A phenylalanine on a helix, with a proline beside it and a leucine one turn along, forms a small hydrophobic patch in an otherwise largely acidic site. The site belongs to a protein adenylyltransferase from an unclassified Methanoregula, and the binder is a 92-residue miniprotein. All structures and binding effects described here are predicted by computation rather than measured in a laboratory.

Target sequence: MNNQPHDLPALFRTPERVTLLSIALTRHACTVQQVAGKTGISKGLASQYLALLEREGLLARRDDRTYRVIPSARTAAIKRILNIDRVMAFFKKPAWALGIGMYGSWAEGTNTEESDLDLWVFVQEPPAGTAVAETERTVSRALSVEVHLLVITREKIDGMKKNDEPFYRLFSRQSITLDGESPEAA

Starting binder: RIDLPAALAAVLEAIEAGEIDGDEGQEIIRQLFRQPGRPRVYQPRFRRRERDGRPVIRAKALAFRGDDATELRYEFDAAQRLLSERALPVSR

This is the structural model for those sequences.
């Protein structure tokens, strides 16, 4: 029998596992009781799932019975998939926007429970009134996280390239387009 | 010579007083920190929060020395006094 190093389908097999996975990988530490309480699943099932995550190399169990996230390329990639899916469920491209996306720690899969969610909206011109603030609040409430919505016009992106080059390089490296046009398209 | 948390506190006070808006405050910070020998500061943002039932204002900004980015976090009370500061390296 071969050595079975990773079982990716097992991580995502059920909606309950996906929910647990999202919680466990975002908190810097968790326990069976906290996860069971947060998800509403039994402690036995929560224990089995956290043990699976430990066997998969995503969590490390500590002496105090906590599980802590193991930083790795695999952990970051799994978190990026979960983050994109969660954000796309609640962040829809408004009619006044050319495109929407994500950057920062959620886009890189390095986010924690303390991280803000960095989103962007690409627009031909800034929308009237309170539309940006309303979008921020709607997404923030749906995801229970602080949202920062960066409004990007063509002038803004060109100005970043010219005058704010280190920030532009960081933004360009991190950015994921979720829907519509990217501000970096030619 | 004003440091970043003092500049943020002054800008926050001016915003709270209605003397400038948030975009004007960002530009003031960007200009103050474009001088040689200072790290460049981008996207200062303020958010109202609550800590132990009391209002606080969190300020976040990115500071660059070359391509090395640091996320700076400050908290201020309602009188714009500094309560805490943290510096977090940006992951590469």
């Amino acid at each position: 029998m071969n050595n079975q190093p990773h079982d990716l389908p097992a991580l995502f097999r059920t909606p309950e596992r996906v929910t647990l996975l999202s919680i466990a990988l975002t908190r810097h530490a968790c326990t069976v009781q906290q996860v069971a309480g947060k998800t509403g699943i039994s402690k036995g099932l929560a224990s089995q799932y956290l043990a699976l995550l430990e066997r998969e190399g995503l969590l490390a169990r500590r002496d105090d019975r906590t599980y802590r996230v193991i930083p790795s390329a695999r952990t970051a990639a799994i978190k990026r998939i979960l983050n994109i899916d969660r954000v796309m469920a609640f962040f829809k491209k408004p009619a006044w926007a050319l495109g929407i996306g994500m950057y920062g720690s959620w886009a890189e899969g390095t986010n924690t429970e303390e991280s803000d969610l960095d989103l962007w909206v690409f627009v031909q011109e800034p929308p009237a009134g309170t539309a940006v603030a309303e979008t921020e609040r709607t997404v923030s409430r749906a995801l229970s996280v602080e949202v920062h919505l960066l409004v990007i016009t063509r002038e803004k992106i060109d100005g970043m390239k010219k005058n704010d080059e280190p920030f532009y390089r960081l933004f360009s490296r991190q950015s994921i387009t979720l829907d519509g046009e990217s501000p970096e398209a030619a | 010579r004003i440091d970043l948390p003092a500049a943020l506190a002054a800008v926050l006070e001016a915003i709270e007083a209605g003397e400038i808006d948030g975009d004007e405050g960002q530009e003031i910070i960007r200009q103050l920190f474009r001088q040689p020998g200072r790290p460049r500061v981008y996207q200062p943002r303020f958010r109202r929060r609550e800590r132990d039932g009391r209002p606080v204002i969190r300020a976040k900004a990115l500071a660059f020395r070359g391509d090395d980015a640091t996320e700076l976090r400050y908290e201020f009370d309602a009188a714009q006094r500094l309560l805490s500061e943290r510096a977090l390296p940006v992951s590469r």

The phenylalanine is target F167, flanked by P166 and L170. At the start, binder Y42, Q43, L62, F64 and V90 rest against this patch. Around it, binder R30 and R34 pair with target D164, binder R58 and K60 with target D116, binder R47 with target E136, and binder R86 with target E114. Every mutation is in the binder, and each mutant is compared with the parent, the best design so far.

The predicted effect of L72→Q on binding is a large reduction. Neither side chain at this strand 4 position makes steady contact with the target. Elsewhere, binder R40 and R73 gain salt bridges, while R34, R58 and V90 lose contacts. These shifts do not clearly explain so large a drop.

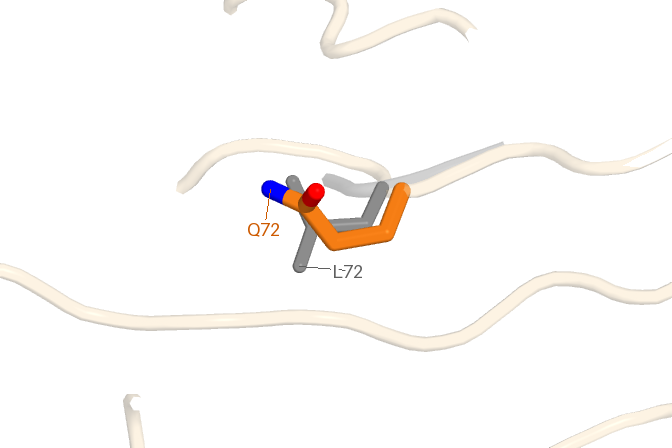
L72→Q, with no target residue close enough to draw; close-ups show the old side chain in gray, the new one in orange and target residues in blue. Only one of the repeated predictions is pictured each time, with dashes for its possible hydrogen bonds; a bond that most other predictions lack is treated as absent in the text.

Predicted affinity for the L32→E mutant goes up. This helix 2 position has no steady target contact before or after, though binder Q43 gains a hydrogen bond to target Y103. Any benefit is presumably indirect, perhaps from a small adjustment in how the binder sits. This mutant becomes the parent.

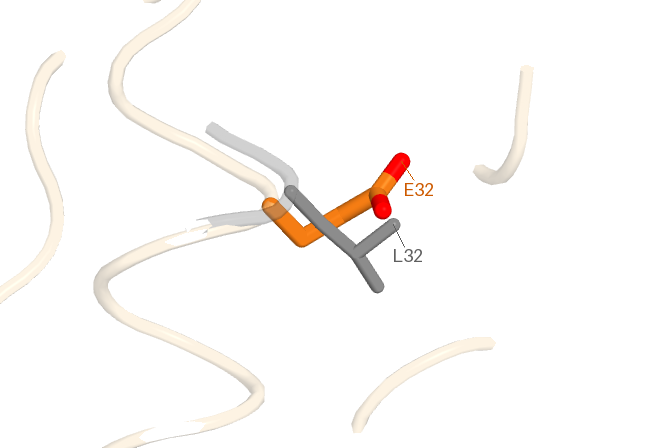
L32→E, with no target residue near enough to show.

With R58→S in place, the target is predicted to be engaged about as well as by the parent. The strand 3 arginine forms salt bridges with target D116 and E146, and serine gives them up. Exposed salt bridges often contribute little, since water solvates the separated charges well, and that may apply here. The parent keeps R58.

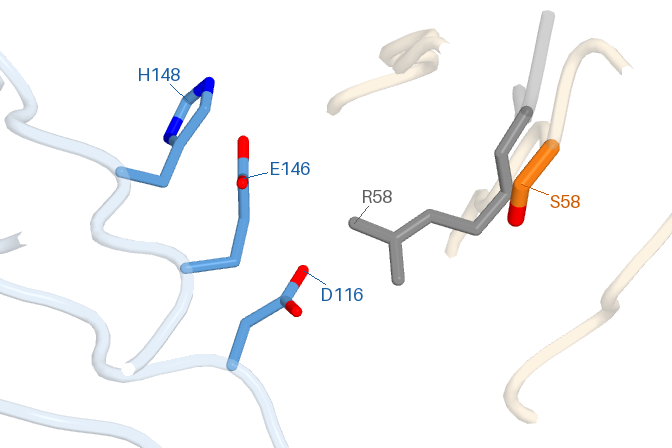
R58→S beside target D116, E146 and H148.

The R58→S/L62→E/R86→E mutant is expected to bind far less avidly than the parent. Binder E62 still lies against target F167, but brings a carboxylate to a hydrophobic surface. On strand 5, binder E86 replaces a salt bridge to target E114 with a close pair of like charges. Since R58→S alone is neutral, the glutamates are the likelier culprits, though their effects cannot be separated. The mutant is dropped.

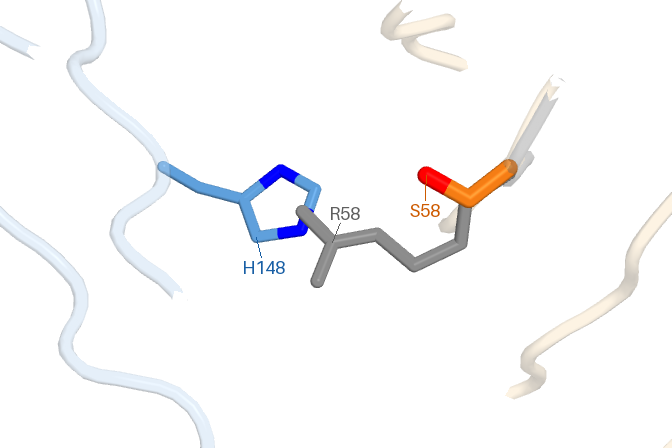
R58→S near target H148, with the old binder laid onto the new pose.

Here R49→P/L62→Q/R73→K sharply lowers predicted binding. The mutant has no reliable docked structure, so only the parent's contacts can guide us: binder R49 pairs with target E146, binder L62 packs against target F167, and binder R73 holds both the side chain and backbone of target E114. Proline may disrupt strand 2, glutamine makes a hydrophobic contact polar, and lysine offers fewer hydrogen bonds than arginine. Any of these could contribute, and none is kept.

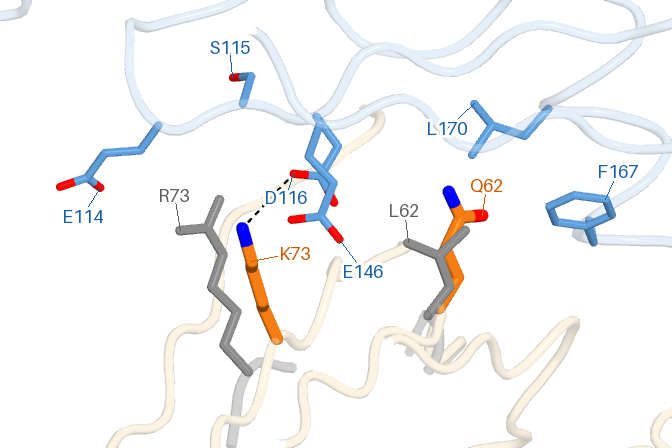
R73→K and L62→Q with target E114, S115, D116, E146, F167 and L170.

For R34→A/K60→N/F64→D, the computed effect on binding is a large reduction. No dependable pose emerges. In the parent, binder R34 reaches target D164 and the backbone of N163, binder K60 pairs with target D116, and binder F64 covers target P166, F167 and L170. The mutant removes positive charges and puts a negative one at the hydrophobic patch, all plausibly harmful at an acidic site. The parent stays.

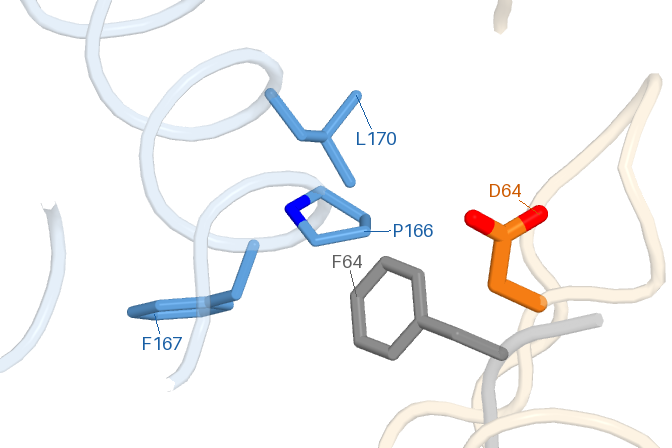
F64→D beside target P166, F167 and L170.

Predicted affinity goes up for I15→L/Y42→F/E50→R. Of these positions, only 42, on strand 1, touches the target steadily. Phenylalanine keeps tyrosine's packing against target D164 and F167 and adds P166. Binder R40 now engages target E165 and P166, and binder D23 pairs with target K156, although binder R34 loses its salt bridge. Dropping the hydroxyl may suit the patch, and E50→R makes the charge more complementary, but no single mutation can be credited. All three pass into the new parent.

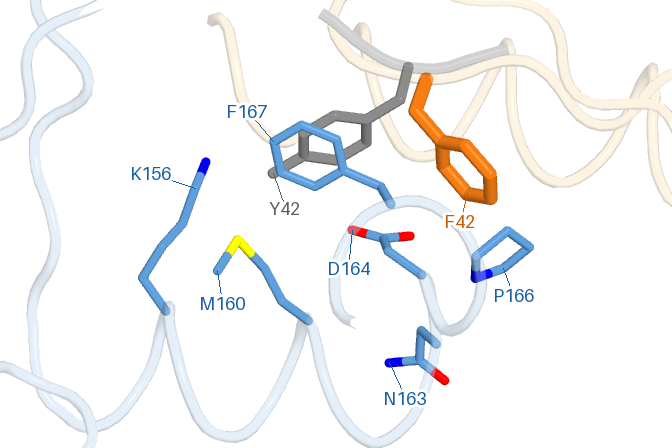
Y42→F among target K156, M160, N163, D164, P166 and F167.

With R40→W, the target is predicted to be engaged less well than by the parent. The strand 1 arginine pairs with target E165, hydrogen-bonds to the backbone of target N163 and packs against target P166. Tryptophan keeps only the packing, and binder F42 loses its own contact with that proline. Bulk apparently cannot replace arginine's charge and hydrogen bonding, so R40 stays.

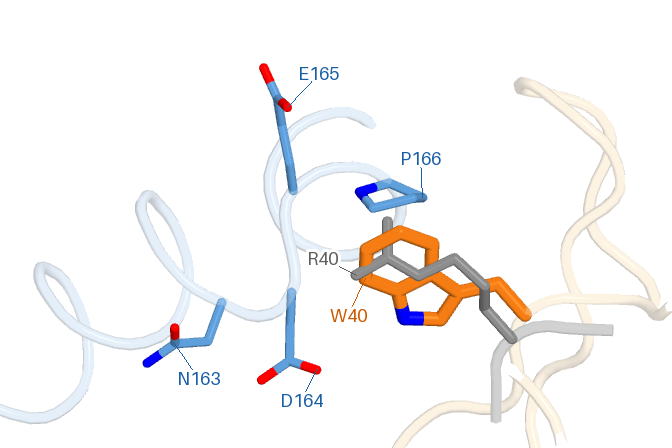
R40→W beside target N163, D164, E165 and P166.

The Q43→L mutant should bind much as the parent does, by prediction. Both side chains at this loop position lie against target F167, and a few contacts elsewhere lapse, including the hydrogen bond from binder R45 to target H148. Extra hydrophobicity here seems to bring no net gain, and Q43 is retained.

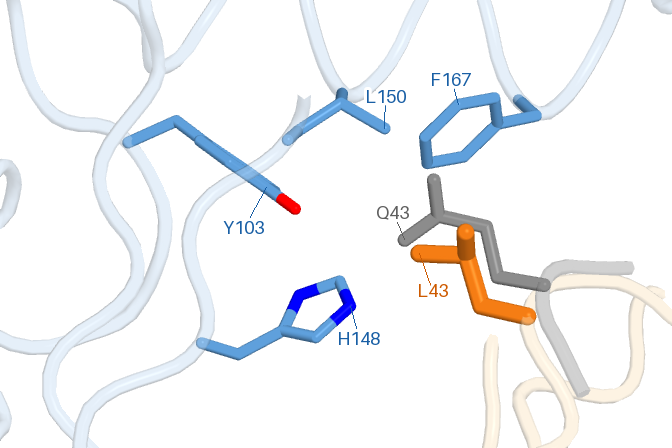
Q43→L with target Y103, H148, L150 and F167.

Here R40→L/R45→S/R47→K lowers predicted binding steeply. Binder L40 makes none of the arginine's contacts. On strand 2, binder S45 still hydrogen-bonds to target H148 but loses the salt bridges to target D116 and D118. Binder K47 keeps the pairing with target E136, but not the salt bridge to E146 or the bond to the V147 backbone. The loss at position 40 fits the tryptophan result, though the other mutations may add to it. The parent is unchanged.

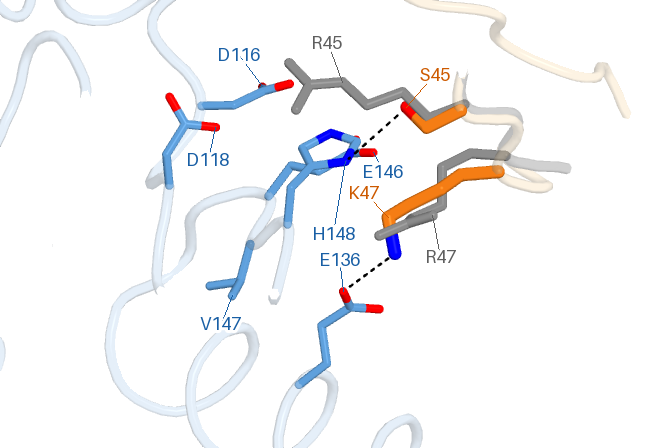
R47→K and R45→S with target D116, D118, E136, E146, V147 and H148.

The effect of F64→R on predicted binding, judged against the parent, is a large reduction. The strand 3 phenylalanine spans target P166, F167 and L170, whereas the arginine mutant cannot be placed with confidence. This single mutation isolates the position: even at an acidic site, a positive charge appears to be a poor substitute for a ring on the hydrophobic patch. F64 stays.

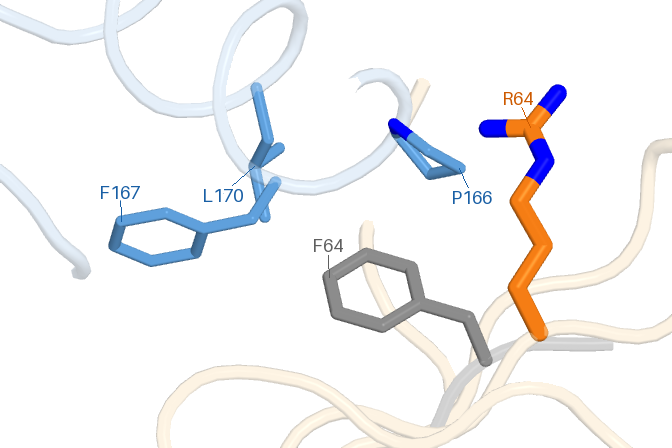
F64→R beside target P166, F167 and L170.

Predicted affinity for the R47→H/L72→Q/A87→S mutant goes up. Binder H47 gives up arginine's salt bridges to target E136 and E146 and its bond to the V147 backbone, but still packs against E146 and now hydrogen-bonds to target D116. Binder R58 and K60 take hold of target E114, and binder R40 adds a salt bridge to target D164. Positions 72 and 87 make no steady target contact. The rearranged polar network may account for the gain, though no one mutation is isolated. Notice that L72→Q, so costly alone in the starting design, is tolerated in this setting. This mutant becomes the parent.

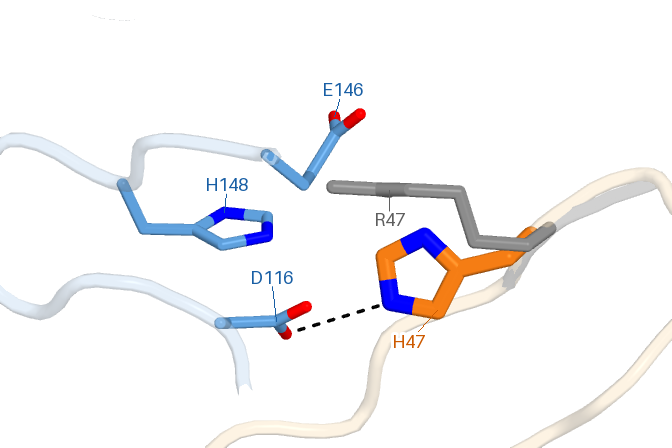
R47→H with target D116, E146 and H148, the old binder laid onto the new pose.

With V90→I in place, the modelled engagement of the target is about as good as the parent's. Valine in this loop packs against target L170, while isoleucine only grazes L170 and Q174. The added carbon seems to find nothing useful to fill, and V90 is kept.

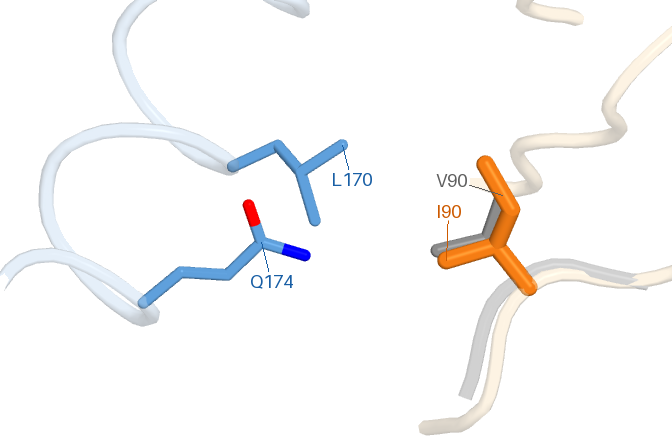
V90→I near target L170 and Q174.

The R30→L/R58→M/F64→M mutant is predicted to bind far less avidly than the parent. It yields no trustworthy pose. The mutations remove the salt bridges from binder R30 to target D164 and from binder R58 to target E114, along with the ring at position 64. Flexible methionine may cover the patch less well than phenylalanine, but the lost charges could also matter. The mutant is set aside.

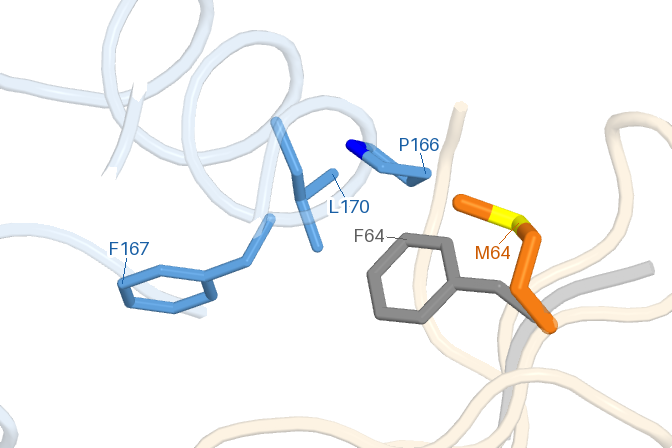
F64→M beside target P166, F167 and L170.

Here R30→Q/L62→E/A69→M greatly lowers computed binding. Again the docking is uncertain. Binder R30 can no longer offer a charge to target D164, a carboxylate replaces the leucine against target F167, and methionine may crowd a spot where alanine just brushes target L170. Each polar replacement of L62 accompanies a large drop, though always alongside other mutations. The parent stands.

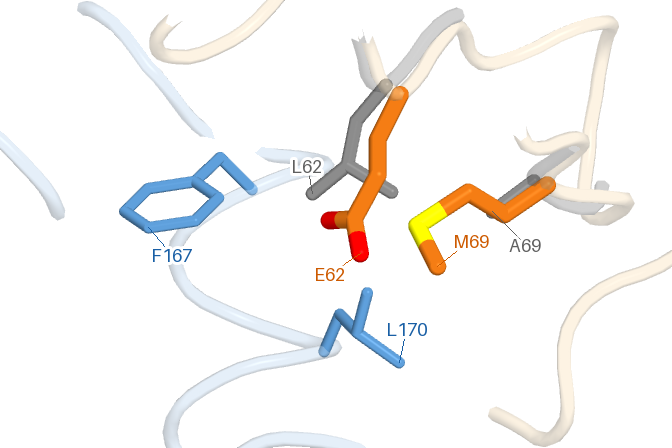
L62→E and A69→M near target F167 and L170, with the mutant laid onto the earlier design's pose.

The predicted effect of E85→Q on binding is neutral. Neither side chain at this strand 5 position contacts the target steadily, so removing a negative charge away from the interface appears to matter little. E85 remains.

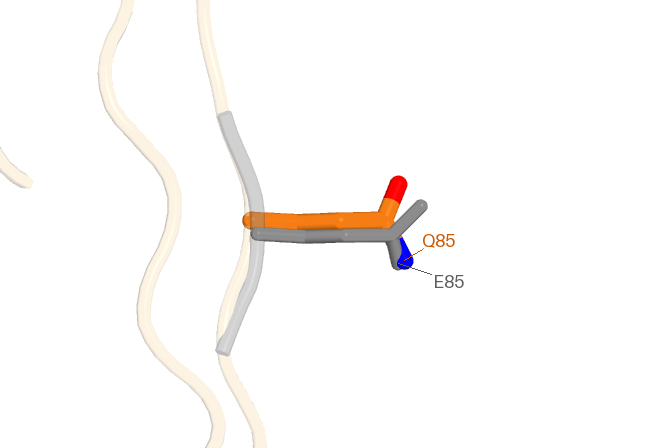
E85→Q, with no target residue close enough to draw.

Predicted affinity for F42→L/R45→L/V90→L stays about the same. Binder L42 packs against target D164 and P166 rather than D164 and F167, and binder L90 only skims target L170. Binder L45 keeps its packing against target H148 but loses the salt bridges to target D116 and D118, while binder R58 picks up D116. Neighbors may be compensating, which suggests that the charge at position 45 is dispensable in this setting. The parent is kept.

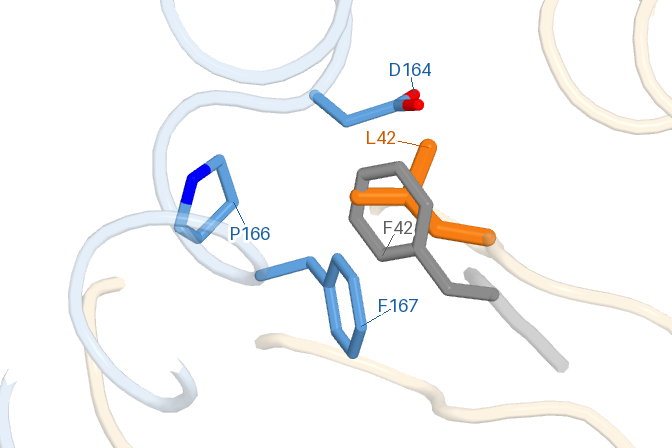
F42→L with target D164, P166 and F167.

The best design overall carries I15→L/L32→E/Y42→F/R47→H/E50→R/L72→Q/A87→S. It is predicted to bind far better than the start, with a confidently modelled interface.

Final binder: RIDLPAALAAVLEALEAGEIDGDEGQEIIRQEFRQPGRPRVFQPRFHRRRRDGRPVIRAKALAFRGDDATEQRYEFDAAQRLLSERSLPVSR

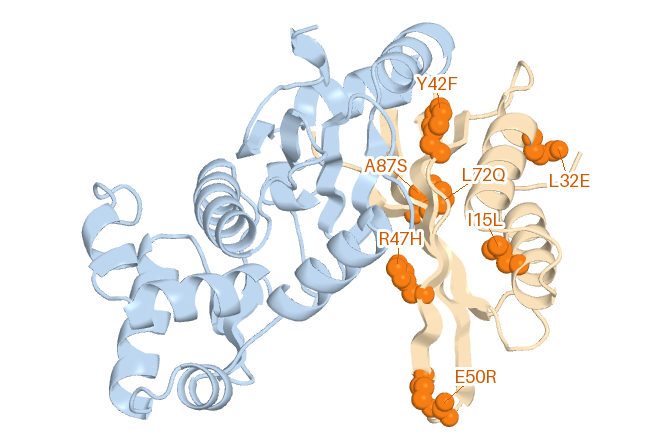
The final complex, with the target in pale blue, the binder in pale orange and side chains that differ from the start as orange spheres.

The predictions favor a hydrophobic cover for target P166, F167 and L170. Binder F64 is the best-supported part of it, with leucine at position 62 less directly supported. The edges are more forgiving: phenylalanine or leucine serves at binder position 42, glutamine or leucine at 43, and valine or a slightly larger aliphatic residue at 90.

Around that patch, the predictions favor positive charges and hydrogen-bond donors. Binder R40, reaching target N163, D164 and E165, has the clearest case, and binder R30 and R34 work the same loop. Binder R45, H47, R58, K60 and R73 together meet target E114, D116 and D118, a network that seems able to spare an individual salt bridge. What the predictions suggest avoiding is a charged or polar side chain at binder position 62 or 64, a hydrophobic replacement for R40, a carboxylate facing target E114, and the removal of several arginines at once.